Client: My target is a YlxP-like protein from Bacillota, or possibly one domain of it: MMVGVCFMTVMMYEPNSLKEKRHILKSIIERIKSRFNVSIAEVGQQDKWQIAEIGFSCVSNSRRHADEMINEVIKFIERDGRVDITQCEVEIS

The starting binder is an antibody Fv: VH: QVQLVQSGAEVKKPGASVKVSCKASGYKFTGYKMNWVRQATGQGLEWMGWMWISTGLPGYAQKFQGRVTMTRNTSISTAYMELSSLRSEDTAVYYCARAGVFENSPPSPGLDVWGQGTTVTVSS VL: QSVLTQPPSVSAAPGQKVTISCSGSSSDIGNHPVYWYQQLPGTAPKLLIYSNSNRASGIPDRFSGSKSGTSATLGITGLQTGDEADYYCGTYLKDDDRYMVFGGGTKLTVL

Where does it sit?

Consultant: It is modelled across a target helix, around Asn71 to Arg79, and the neighbouring strands, especially Asp84 to Val90. HC and LC mark the binder's heavy and light chains, each numbered sequentially. Every structure and outcome here comes from computational prediction of the interface, with nothing measured.

Client: With the starting design as the current lead, can the HC L57E variant out-bind it?

Consultant: No, it is predicted to fall far short. HC Leu57 rests against target Asn71, Ile74 and Lys75, and with glutamate there is no reliable model of the complex. Partly burying a charge beside Ile74 may be costly.

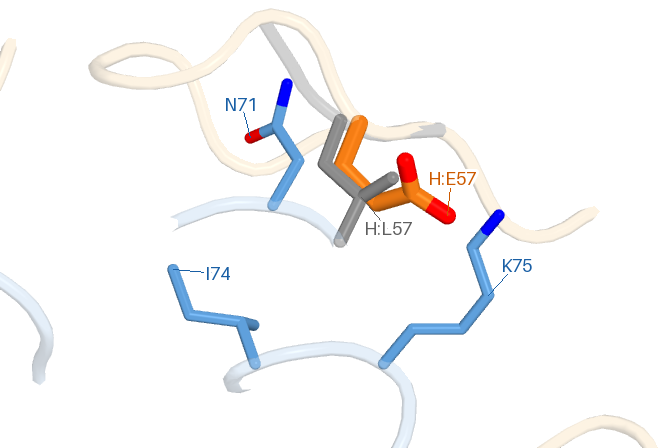
HC L57E is shown with the old side chain in gray, the new one in orange, and target Asn71, Ile74 and Lys75 in blue. Throughout, dashed lines are the polar contacts of just the one model drawn; the description keeps to bonds found in a majority of the models.

Client: Does HC T30I/P106E strengthen or weaken the complex?

Consultant: It weakens it greatly in the prediction. HC Thr30 only grazes target Cys88, and HC Pro106 has no consistent partner. The variant cannot be placed with confidence, which those sparse contacts don't explain, and neither replacement can be blamed alone.

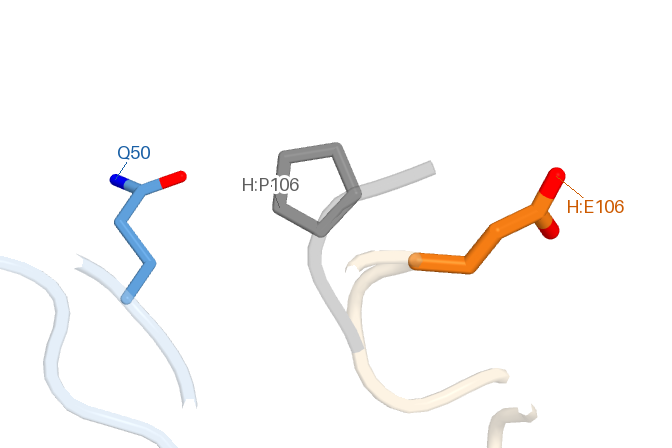
HC P106E is shown with target Gln50.

Client: If I drop HC W50R from the panel, do I miss a better binder?

Consultant: No, drop it; predicted binding declines steeply. HC Trp50 lies against target Glu78. Arginine might seem a natural partner for that acid, yet no dependable binding arrangement emerges. The broad ring probably supplies packing that a flexible, charged side chain cannot.

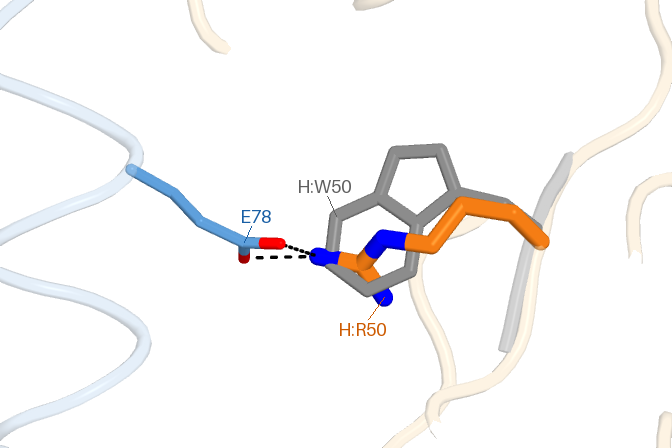
HC W50R is shown with target Glu78.

Client: Does HC L57I make this a weaker binder?

Consultant: Yes, much weaker, as computed. HC Leu57 fits against the target helix, whereas isoleucine leaves the binder's placement uncertain. The two are similar in size and hydrophobicity, so shape is the likely issue: isoleucine branches closer to the backbone.

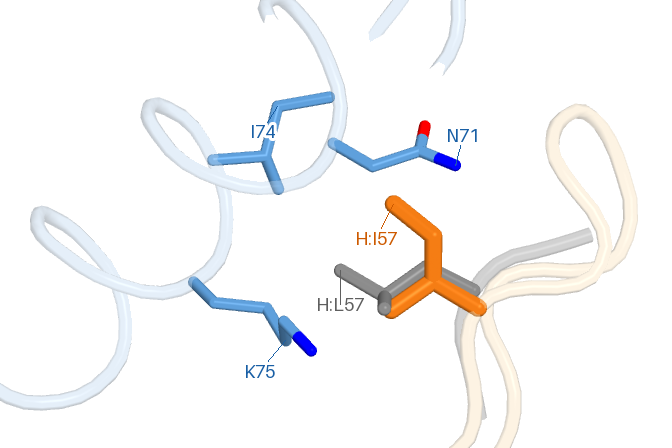
HC L57I is shown with target Asn71, Ile74 and Lys75.

Client: My supervisor wants to know whether the HC P109L version is a better binder than the current lead.

Consultant: Yes, it is predicted to be better, and it becomes the current lead. HC Pro109, in the third heavy-chain binding loop, only brushes target Met11, Tyr13, Asp84 and Thr86. Leucine settles against Asp84 and Thr86, suggesting that its longer reach fills space over the target strand.

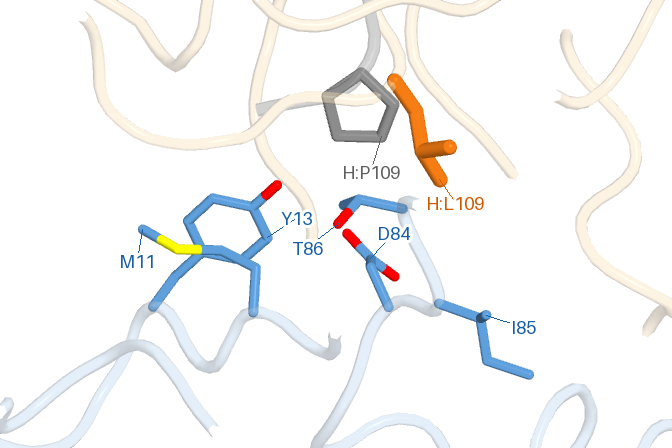
HC P109L is shown with target Met11, Tyr13, Asp84, Ile85 and Thr86.

Client: Can the HC Y32R/LC Y92F variant out-bind the current lead?

Consultant: No, its modelled binding falls short. HC Tyr32 lies against target Gln87 and hydrogen-bonds to it, and LC Tyr92 does the same with target Asp84. Neither new residue keeps a steady contact, and HC Pro107 leaves target Thr86. New packing by HC Val101 and LC Arg98 apparently cannot compensate. The tyrosine hydroxyls may matter, but this round doesn't separate the replacements.

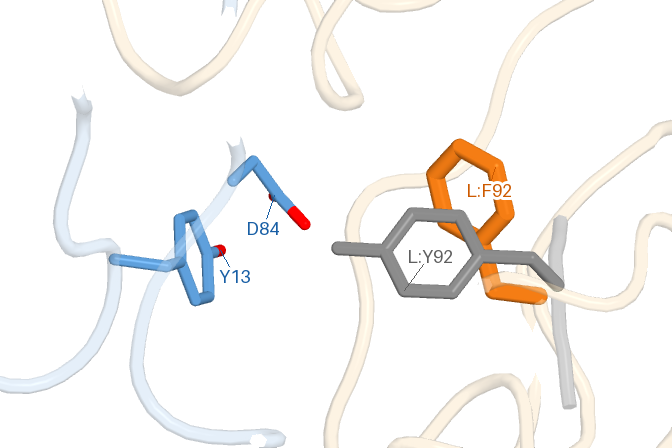
LC Y92F is shown with target Tyr13 and Asp84.

Client: Does LC D97T/R98K strengthen or weaken the complex?

Consultant: It strengthens the predicted complex, so both replacements join the current lead. Neither old residue holds a steady target contact, nor does LC Thr97. LC Lys98, however, forms a salt bridge with target Asp84 and hydrogen-bonds to the backbone of Asp80 and Val83, while LC Tyr92 loses its packing against Asp84. Lysine's compact charged tip plausibly suits this cluster of oxygens, though removing an acid at LC position 97 could also help.

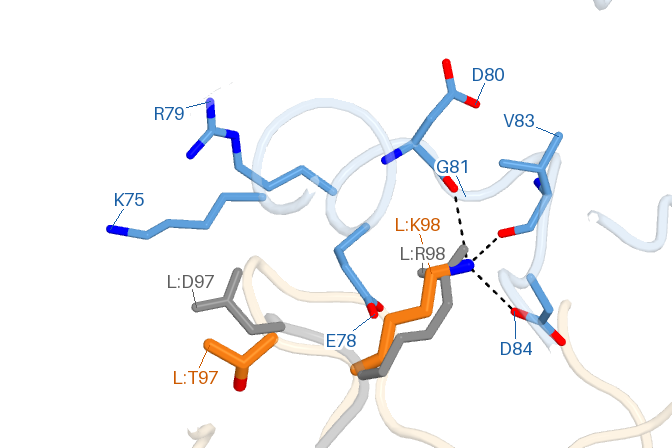
LC D97T/R98K is shown with target residues including Glu78, Asp80, Val83 and Asp84.

Client: Would leaving out HC W52P mean missing a better binder?

Consultant: No, leave it out; expected binding falls sharply. HC Trp52 hydrogen-bonds to target Glu78 and covers the strand from Ile85 to Cys88. The proline variant has no convincing docked position. Proline offers neither a broad surface nor a hydrogen-bond donor, and it may also distort the loop.

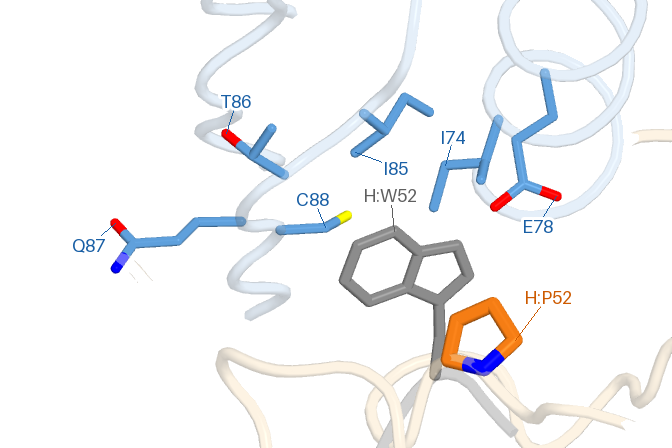
HC W52P is shown with target Ile74, Glu78 and Ile85 through Cys88.

Client: Does HC G31A/K33R make the binder weaker?

Consultant: Yes, it is computed to be weaker. HC Ala31 keeps glycine's backbone hydrogen bond to target Cys88 but trades the bond to Glu89 for packing. HC Arg33 keeps lysine's salt bridge with target Glu78 and adds a bond to the Ile85 backbone. Elsewhere, hydrogen bonds from HC Thr30 to target Glu89 and from HC Thr55 to target Asn71 disappear. Extra bulk at either position may nudge the loops out of alignment.

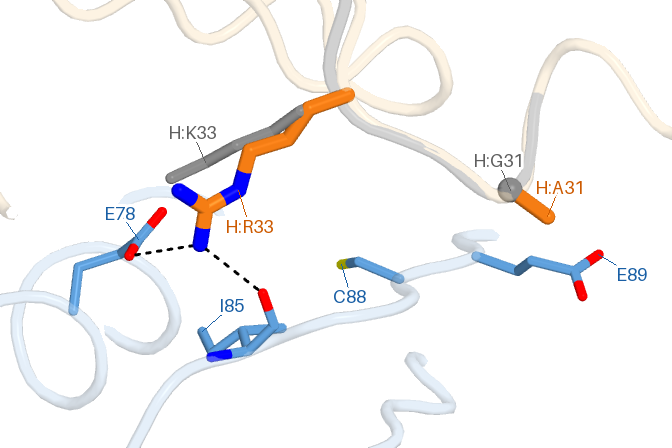
HC G31A/K33R is shown with target Glu78, Ile85, Cys88 and Glu89.

Client: Is HC L57I a better binder when it is built on the current lead?

Consultant: No, it is predicted to be far poorer. This time isoleucine touches target Asn71, Ile74 and Lys75, just as leucine does. However, HC Ser54 loses its packing against target Glu89, and HC Thr55 loses its hydrogen bond to Asn71. The different branching seems to unsettle its neighbours.

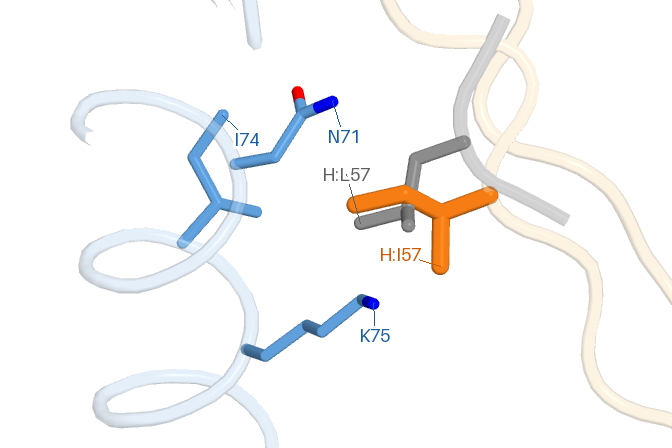
HC L57I is shown beside target Asn71, Ile74 and Lys75.

Client: Can the HC W52K variant out-bind the current lead?

Consultant: No, it falls far short in the prediction. HC Trp52 links target Glu78 with the adjacent strand, and lysine yields no trustworthy placement. It could in principle pair with the acid, but like proline it lacks the flat ring that this position appears to need.

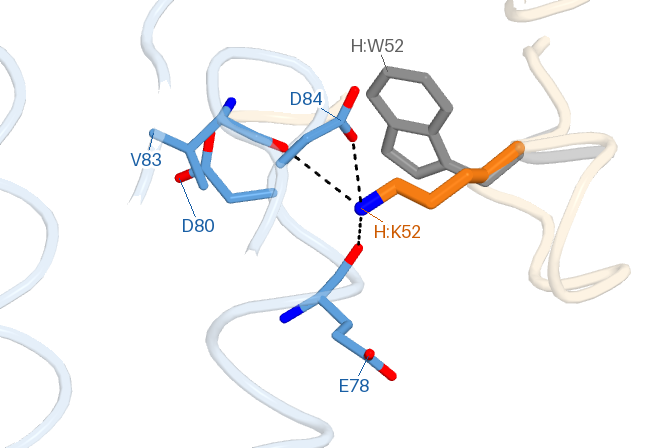
HC W52K is shown with target Glu78, Asp80, Val83 and Asp84, with the old binder laid onto the new pose.

Client: Does HC S108P strengthen or weaken the complex?

Consultant: It weakens the modelled complex severely. HC Ser108 only skims target Tyr13 and Thr86, and proline gains packing against Met11. But HC Tyr32 loses its hold on target Gln87, and HC Pro107 comes away from target Ile51. Another proline directly after HC Pro106 and Pro107 may force the loop into an unsuitable shape.

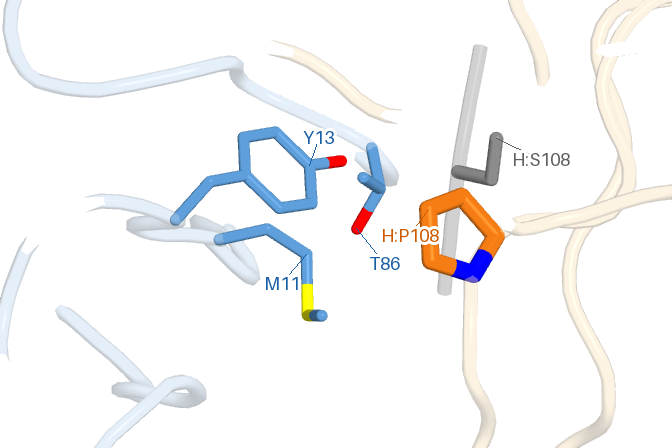
HC S108P is shown with target Met11, Tyr13 and Thr86.

Client: Suppose I drop LC H32R. Do I miss a better binder?

Consultant: Yes, keep it; it is predicted to bind better and becomes the current lead. LC His32 hardly reaches target Gly81, whereas arginine makes a salt bridge with Asp84. LC Lys98 also gains a hydrogen bond to the backbone of target Glu78. Arginine's length and dependable positive charge probably suit this acidic patch.

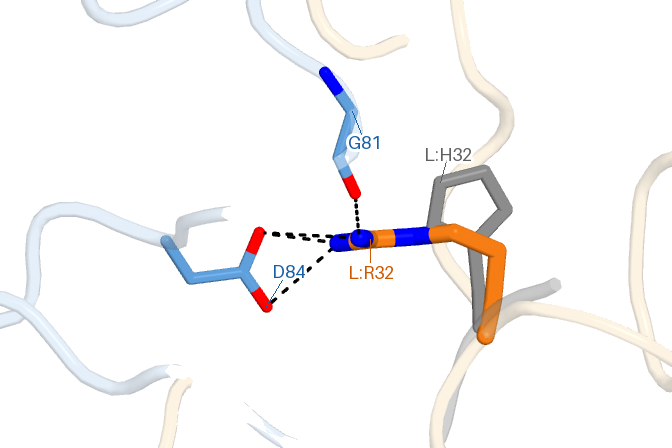
LC H32R is shown with target Gly81 and Asp84.

Client: Does LC K94S make this a weaker binder?

Consultant: No, predicted binding is about the same, and the current lead stays. LC Lys94 rests against target Gly81, and serine has no lasting contact. In the starting design this lysine bonds to target Asp84 and the backbone of Glu78 and Val83. LC Lys98 now holds those partners, which may be why Lys94 is dispensable.

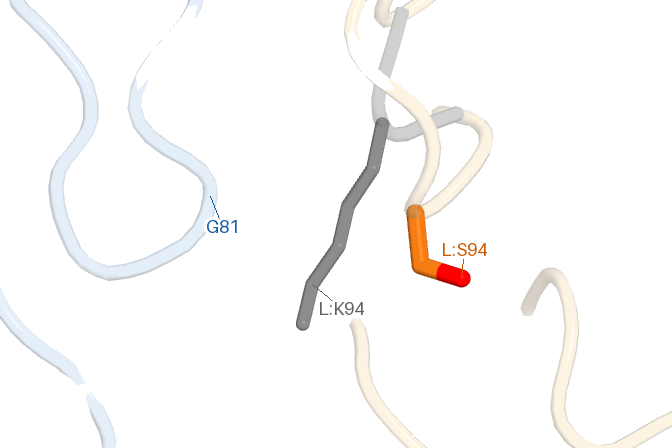
LC K94S is shown with target Gly81.

Client: My supervisor also asks about HC L57N. Is that version better than the current lead?

Consultant: No, it is expected to be a poorer binder. Asparagine hydrogen-bonds to target Asn71 but gives up leucine's packing against Asn71, Ile74 and Lys75, and LC Lys98 loses its bond to the target Glu78 backbone. The setback is milder than with glutamate or isoleucine, although those are compared with earlier leads. Perhaps asparagine's leucine-like branching preserves some of the fit.

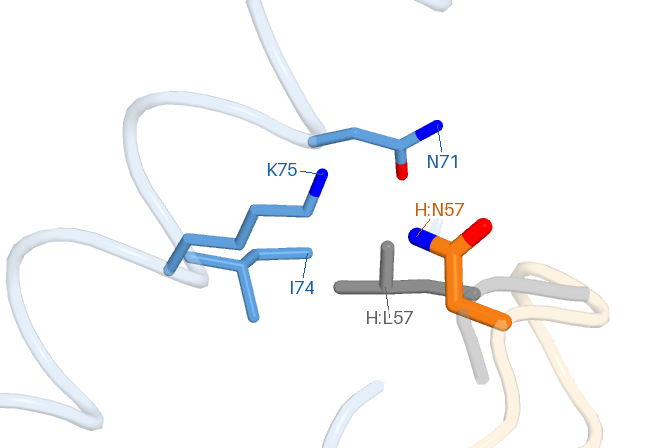
HC L57N is shown with target Asn71, Ile74 and Lys75.

Client: Can the LC Y35V/D96T variant out-bind the current lead?

Consultant: No, computed binding falls far short. LC Tyr35 lightly touches target Tyr13, while valine has no steady partner. LC Asp96 lies against target Arg79, while threonine merely grazes Glu78. HC Thr30 and Gly31 lose their hydrogen bonds to the target's Cys88 and Glu89 stretch, despite new packing by HC Val101, Glu103 and Pro107. Such distant changes suggest that the whole binder shifts, and either replacement could be responsible.

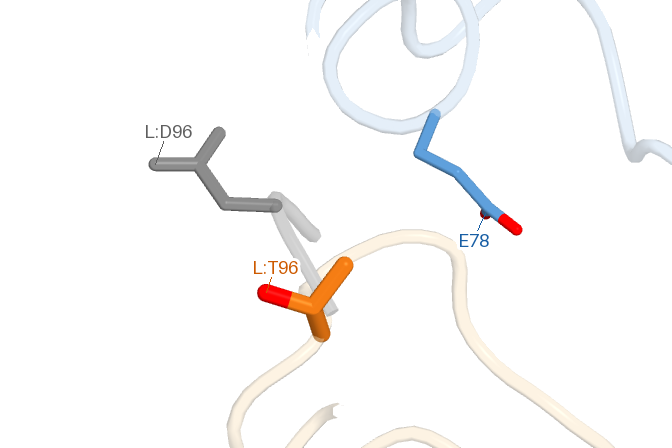
LC D96T is shown with target Glu78, with the old binder laid onto the new pose.

Client: Which design ranks highest overall?

Consultant: The one carrying HC P109L and LC H32R/D97T/R98K. It is predicted to bind far better than the start, with a confidently modelled interface. Its sequence is: VH: QVQLVQSGAEVKKPGASVKVSCKASGYKFTGYKMNWVRQATGQGLEWMGWMWISTGLPGYAQKFQGRVTMTRNTSISTAYMELSSLRSEDTAVYYCARAGVFENSPPSLGLDVWGQGTTVTVSS VL: QSVLTQPPSVSAAPGQKVTISCSGSSSDIGNRPVYWYQQLPGTAPKLLIYSNSNRASGIPDRFSGSKSGTSATLGITGLQTGDEADYYCGTYLKDDTKYMVFGGGTKLTVL

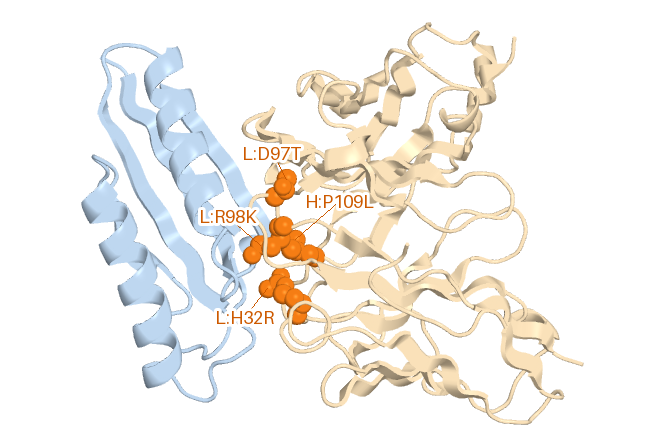
The final complex is shown with the target in pale blue, the binder in pale orange, and the side chains that differ from the start as orange spheres.

Client: So what does this target want from a binder?

Consultant: The predictions favor a closely fitted heavy-chain core. That means tryptophans at HC positions 50 and 52 around target Glu78 and the adjacent strand, leucine at HC 57 against the helix, and leucine at HC 109 over target Asp84 and Thr86. Around that core, HC Lys33 pairs with Glu78, while HC Thr30, Gly31 and Tyr32 hydrogen-bond along target Gln87 to Glu89, although these binder positions are only varied in combination.

On the light chain, the predictions favor positive charge that reaches target Asp84 and nearby backbone oxygens: arginine at LC 32, and lysine at LC 98 together with threonine at LC 97. With those present, LC 94 tolerates serine.

They argue against exchanging the tryptophans for charged residues, putting proline at HC 52 or 108, and altering the shape or polarity of HC Leu57, even with isoleucine. They also warn against gaining a local contact at the expense of the hydrogen bonds along the target strand.